# Side chains at the interface of a YbaB minibinder

A tyrosine on a loop, just ahead of an exposed beta strand and a helical flank, marked this site on the DNA-binding protein YbaB from Saccharopolyspora.

Target sequence: MSKQSSERIAEELAQAQDRYKRAVQQAEELREKQVVVDLESDLGQLVLTAYGELVAVRLNTEELRYANGRSLAEAIKRALEQGEEQARQLREPEEPKGWI

Starting binder, 94 residues: NNLGPLGYHDAMAAEAKKRSKKYSELLLKLIEEHGDKPRGFGDLTIPMAPFAEFDDKELEELAKQMAEVIKNEDPKALKALLKRIEEEAAKKAQ

A model of the two together, with the target as the first chain:
């Protein structure tokens, strides 16, 4: 193994560790951000973290008497999918080159 | 150690998705039982994060307690139960 090959491997490892540390720091900053997704038919809202974890369900109880459990379940499932996508967008780097 | 930034966040998101599915299924069982009668509660907010500290048996017992309070249409008892759940979850996290 040449000395130059060993130095390149060490540099690549250091760069990977630095990228990982920055990702962990970004995760700390994201902990305070939330995604709010409206349910269909004005049934309520879901509140998710930037990683898509459901942290609260808000229900409009007046509207619930016009919905059944199956339709509410489907509304929640679709809103979770939408909220997971919105959370994913929050995790992506801000202002990609083609943003303008 | 070889996780890139995307791999780290993807692993966290996958775990969050599993917990969200578990919590939503539990919540939907509760709402289906009372979906045509929750008038005494106004706008209802159910915090889901505390449920992460409980195993499946504990969650089933909590769901039964919540269903009983909802059936009795007692919003003070519901708020008290949710507060107790949050406090017990905080103790488990210590």

In the starting model, the binder's long first helix ran past target Y51 and on to L72, A73 and I76. Binder L44, I46 and M48 paired their backbones with target L59, V57 and V55, respectively.

All structures and all shifts in binding here were computed predictions, and none was checked by experiment. Each variant was compared with the template, meaning the best design up to that point, and all swaps were in the binder.

## 1. G to Q at position 42

This swap was predicted to weaken binding. The loop glycine had hydrogen-bonded through its backbone to target T61, and the variant could not be placed reliably. The loop may need a backbone shape that glycine adopts more easily.

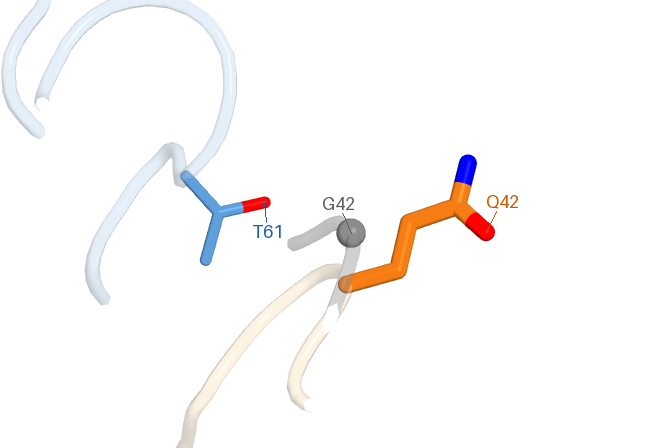
G to Q at position 42 beside target T61, with the old residue gray, the new one orange and the target blue. The close-ups each come from a single predicted structure, whose polar contacts are dashed; the description keeps to bonds found in a majority of the models.

## 2. A to Y at position 16, R to Y at position 19

Computed binding went down. In the first helix, binder A16 had rested against target Y51 and E53, while binder R19 formed a salt bridge to that glutamate. No dependable model emerged, so crowding and loss of the charge pair were both only possible explanations.

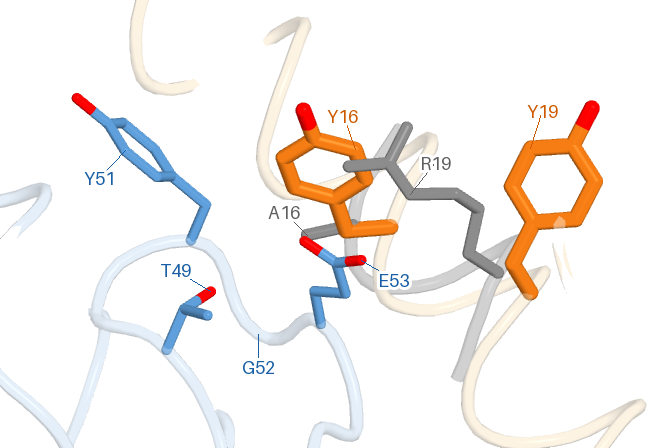
The tyrosine swaps at positions 16 and 19, with target T49, Y51, G52 and E53.

## 3. L to N at position 27, L to F at position 44

The pair gave a poorer predicted binder, with no trustworthy placement. Binder L27 had leaned from the helix onto target V57, and binder L44 had paired with target L59. A polar asparagine probably suited the valine poorly, but neither swap was isolated.

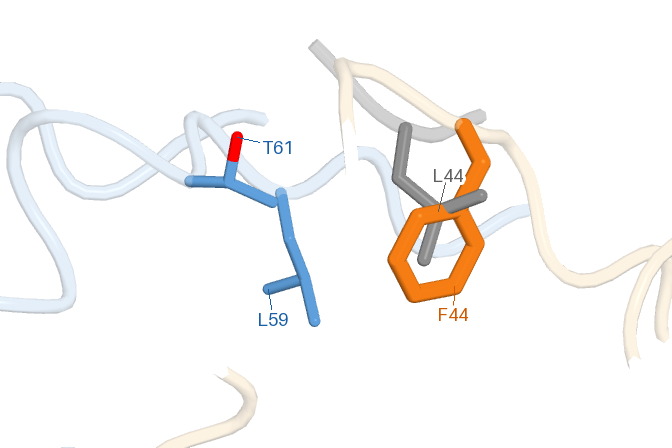
L to F at position 44, near target L59 and T61.

## 4. L to F at position 27

Predicted binding was far stronger, and this variant became the template. Like leucine, phenylalanine lay against target V57, so its broader ring plausibly filled that hydrophobic space better. Binder Y23 and F41 gained hydrogen bonds to target L54 and T61, respectively, and binder A49 met target V55. Binder A16 eased away from target E53.

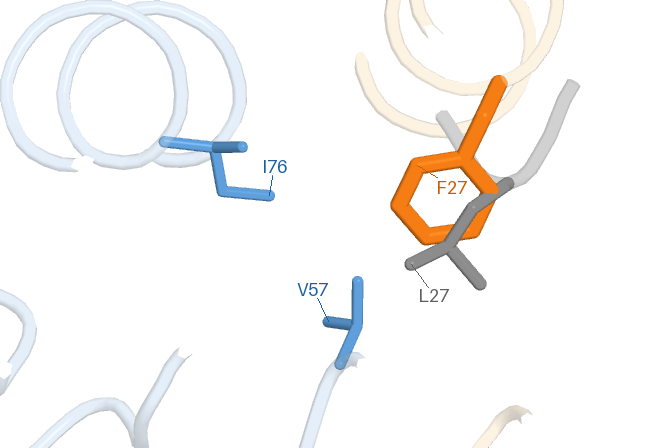
L to F at position 27, with target V57 and I76.

## 5. A to Y at position 13

The swap was predicted to be neutral and was not kept. Alanine in the first helix had only grazed target Y51 and R91. Tyrosine pressed against both and hydrogen-bonded to target E84, while binder R39 reached target L64. Extra contacts alone did not make a better design.

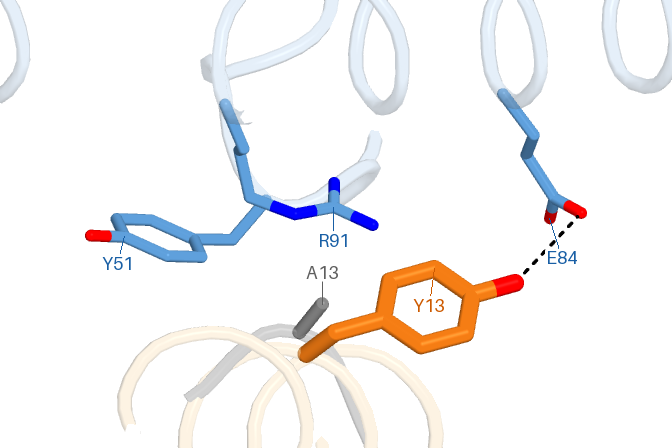
A to Y at position 13, among target Y51, E84 and R91.

## 6. K to F at position 17, D to F at position 36, L to A at position 44

Computed binding went down sharply, and the variant's placement was uncertain. Binder K17 had formed a salt bridge with target E84, binder D36 had skirted the target's A67–G69 stretch, and binder L44 belonged to the paired strand. Losing the charge or trimming the strand side chain could have hurt, though no single swap could be blamed.

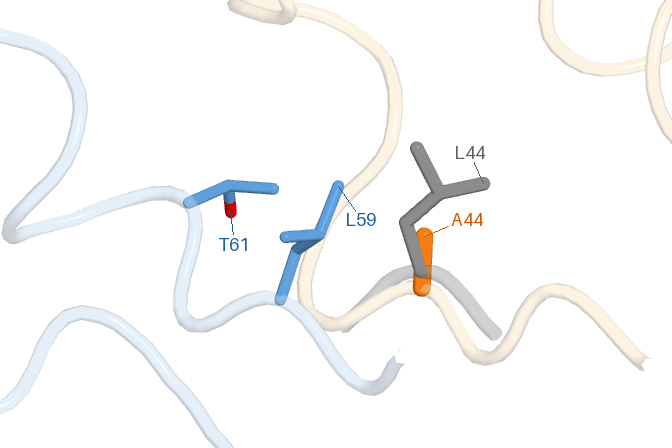
L to A at position 44, beside target L59 and T61.

## 7. Y to F at position 8, P to S at position 38

This was a better predicted binder, and both swaps were carried forward. In the template, binder Y8 only brushed target A27, whereas phenylalanine settled against target A23 and A27, a nonpolar patch suited to a plain ring.

At the helix's far end, position 38 traded packing against target L64 for a backbone hydrogen bond to T61. Binder R39 engaged target L64, and binder F41 lost its bond to T61. Either swap could have supplied the gain.

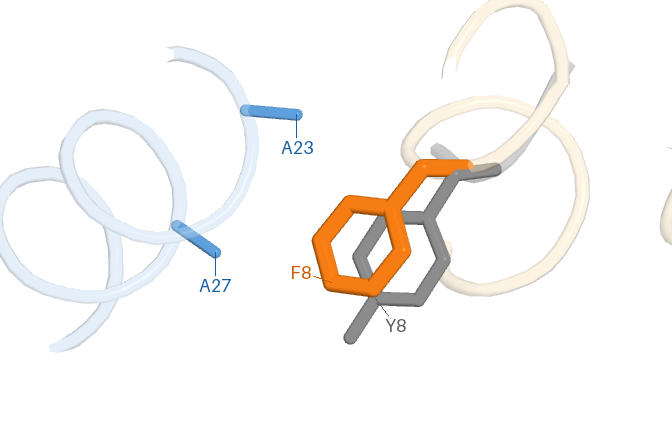
Y to F at position 8, with target A23 and A27.

## 8. A to K at position 13, S to L at position 38, T to I at position 45

Together these were predicted to strengthen binding, and all entered the template. Binder K13 lay against target Y51, which alanine had scarcely reached. On the strand, binder I45 kept threonine's contact with target R58, perhaps matching the arginine's hydrocarbon stem better.

Binder L38 gave up serine's backbone bond and only skimmed target L59, T61 and L64. Binder P5, F8 and H9 also lost contacts with target R19, A23 and Q26, respectively, leaving the source of the gain unclear.

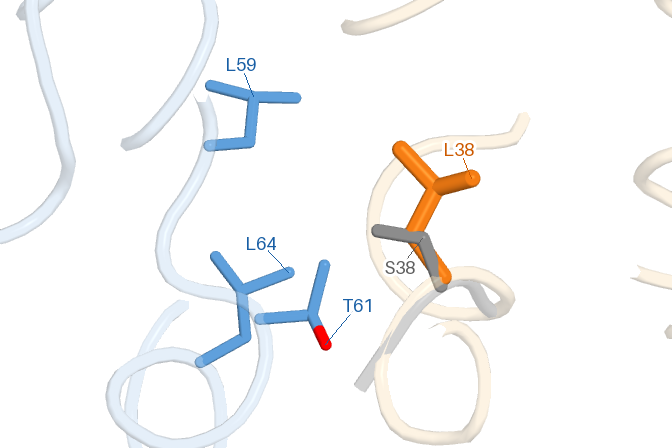
S to L at position 38, near target L59, T61 and L64.

## 9. L to G at position 38

Predicted binding was far weaker. Neither residue made more than glancing contact with target T61 and L64, so direct packing did not explain the drop. Neighboring binder R39 lost its backbone bond to T61. Glycine may have loosened this helix end in a way that proline, serine and leucine did not.

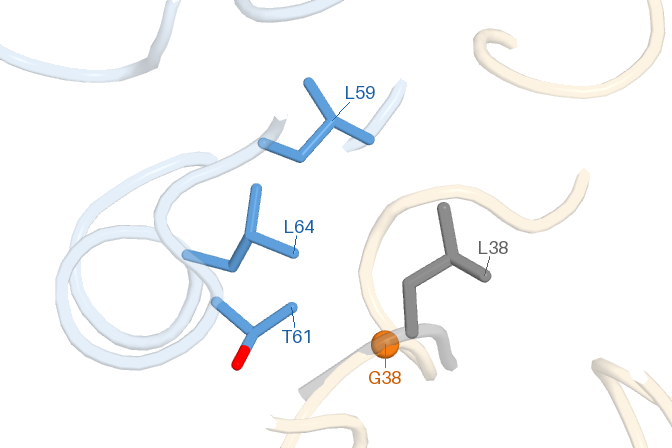
L to G at position 38, with target L59, T61 and L64.

## 10. R to F at position 39, A to R at position 52

Computed binding held about level, and the template stayed. Binder R39 had hydrogen-bonded with target T61, L64 and A67, while phenylalanine instead packed against E62, L64 and R65. In the second helix, binder R52 made a salt bridge to target E53 where alanine had no lasting contact, and binder F41 engaged target T61. Gains and losses may have cancelled.

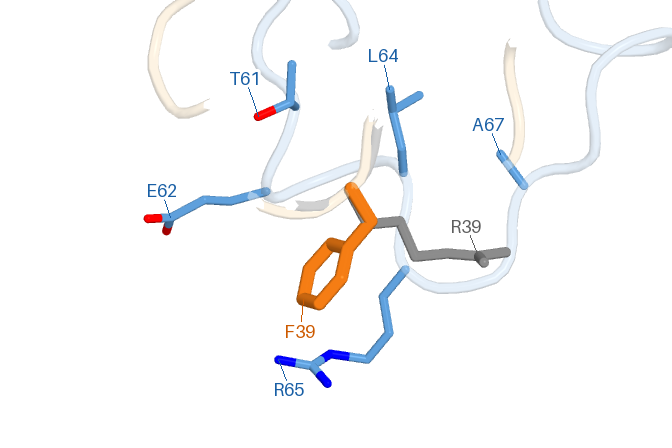
R to F at position 39, amid target T61, E62, L64, R65 and A67.

## 11. M to Q at position 12, S to I at position 24, L to D at position 44

The combination was predicted to be deleterious. Binder Q12 and I24 added packing against target Y51 and L54, respectively, but binder D44 lost leucine's packing and its backbone pairing with target L59. Binder S20 and R39 also lost hydrogen bonds, although binder D43 gained one. Aspartate is a poor strand former, so local fraying plausibly outweighed the additions.

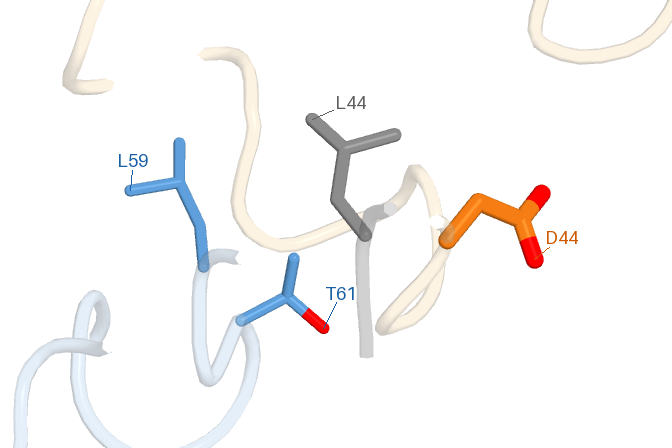
L to D at position 44, next to target L59 and T61.

## 12. F to Y at position 41

Predicted binding was essentially unchanged. Phenylalanine in this loop had hardly met target T61, whereas tyrosine packed there and made a backbone hydrogen bond. Binder R39 lost its own bond to T61, suggesting an even exchange.

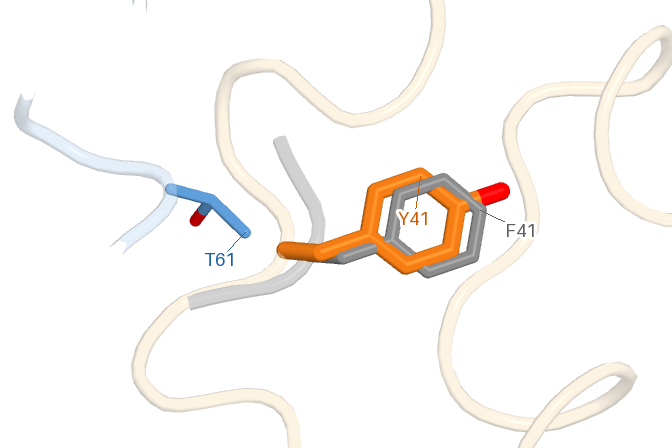
F to Y at position 41, beside target T61.

## 13. K to P at position 13

Proline was predicted to be neutral. The lysine's contact with target Y51 disappeared, and binder L28 picked up target L80. With alanine and tyrosine also having ranked alike, this helix position seemed permissive.

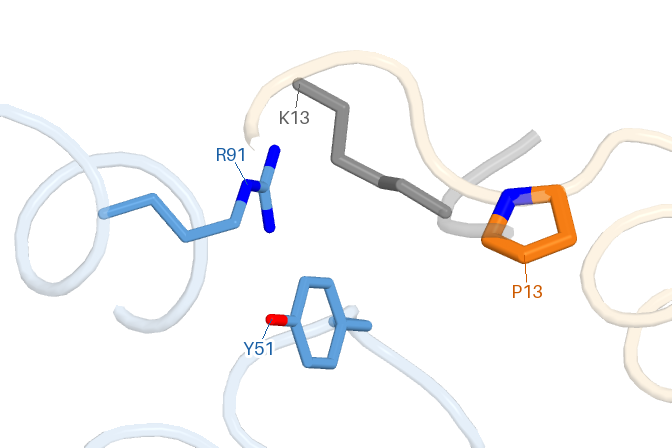
K to P at position 13, with target Y51 and R91.

## 14. I to V at position 45

Computed binding hardly moved. Valine preserved the contact with target R58, and binder L28 again reached target L80. Both side chains are beta-branched and favor strands, which probably made them interchangeable.

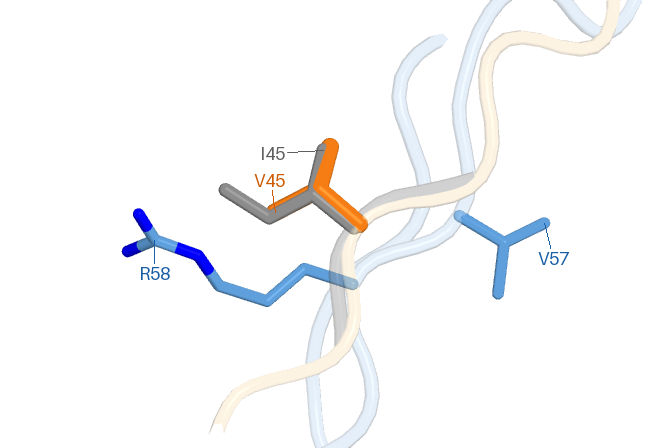
I to V at position 45, alongside target V57 and R58.

## 15. A to G at position 16, L to Y at position 44

This variant was a comparable predicted binder and was not adopted. Helix position 16 stayed at the fringe of target E53. Binder Y44 lost leucine's side-chain packing but kept the backbone bond to target L59, which may have mattered more. Binder P5 gained contact with target A23.

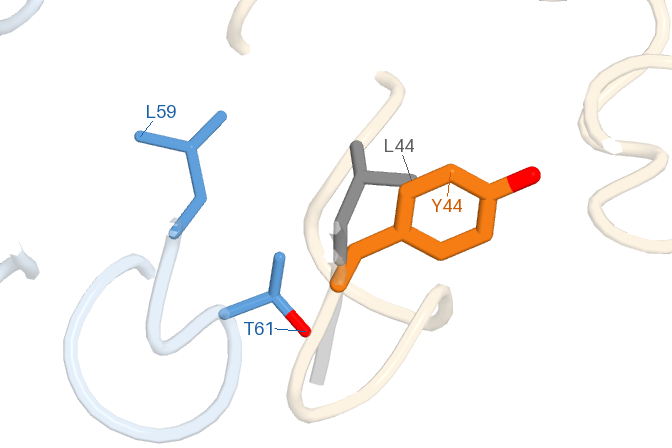
L to Y at position 44, near target L59 and T61.

## 16. H to N at position 9

The swap left predicted binding about the same. In this template the histidine had no persistent partner, and asparagine only brushed target A27 and R31. This early helix position apparently contributed little.

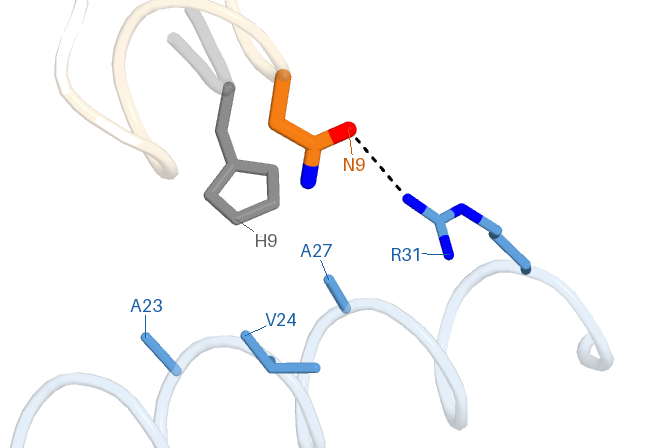
H to N at position 9, with target A23, V24, A27 and R31.

## 17. F to W at position 27, L to F at position 44

These swaps were predicted to weaken binding. Tryptophan lost phenylalanine's contact with target V57, and binder A49 lost its backbone bond and packing with target V55. Binder F44 still paired with target L59 but no longer packed against T61. Since tyrosine had been tolerated at 44, an oversized ring at 27 was the likelier cause, though it was not tested alone.

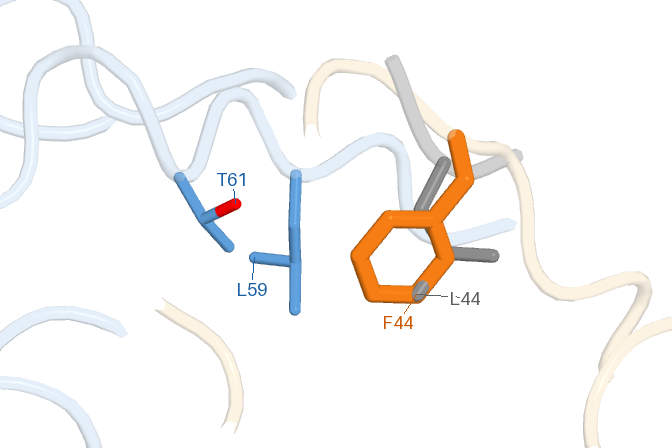
L to F at position 44, beside target L59 and T61.

## 18. Y to F at position 23

Computed binding went down. From the first helix, binder Y23 had packed against target L54 and hydrogen-bonded to its backbone. Phenylalanine held no stable contact, and binder A49 lost its packing with target V55. The hydroxyl probably anchored the ring in place.

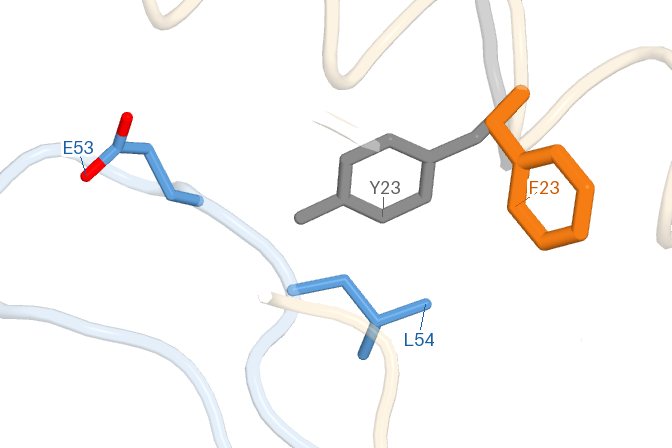
Y to F at position 23, with target E53 and L54.

## What the predictions favored

Variant 8 ranked best overall, with a confidently modelled interface and far stronger predicted binding than the start. It carried F8, K13, F27, L38 and I45.

Final sequence: NNLGPLGFHDAMKAEAKKRSKKYSELFLKLIEEHGDKLRGFGDLIIPMAPFAEFDDKELEELAKQMAEVIKNEDPKALKALLKRIEEEAAKKAQ

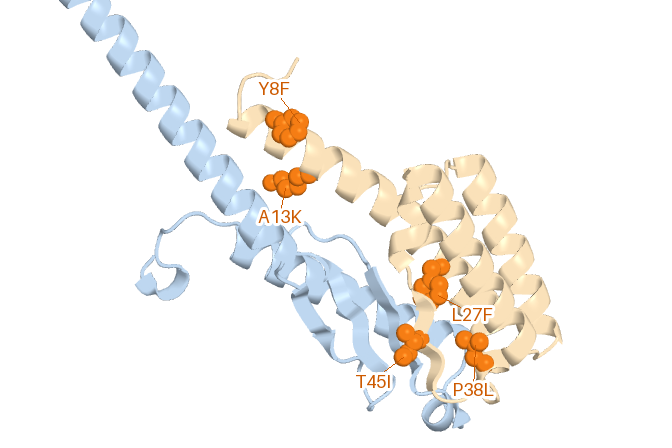
The final complex, with the target pale blue, the binder pale orange and side chains that differ from the start as orange spheres.

The predictions favored a binder that paired with the target's exposed strand, using the backbones of binder G42, L44, I46, M48 and A49 along target V55 to T61. Glycine suited position 42, leucine or tyrosine suited 44, and isoleucine or valine suited 45.

Beside that strand, they favored well-fitted hydrophobic side chains. Binder F27 against target V57 gave the clearest single gain, while binder L28 and I31 covered the target helix around A73 and I76, and binder M48 covered target L54 to V57. Binder S20 and Y23 bonded to the target's L54 backbone, and the tyrosine's hydroxyl was worth keeping. Binder positions 9, 13 and 41 tolerated the single swaps tried.

The swaps to avoid, by prediction, were glycine at 38, glutamine at 42 and phenylalanine at 23. Asparagine or tryptophan at 27, alanine or aspartate at 44, and aromatics in place of binder K17 or R19 were also suspect, but appeared only in combinations.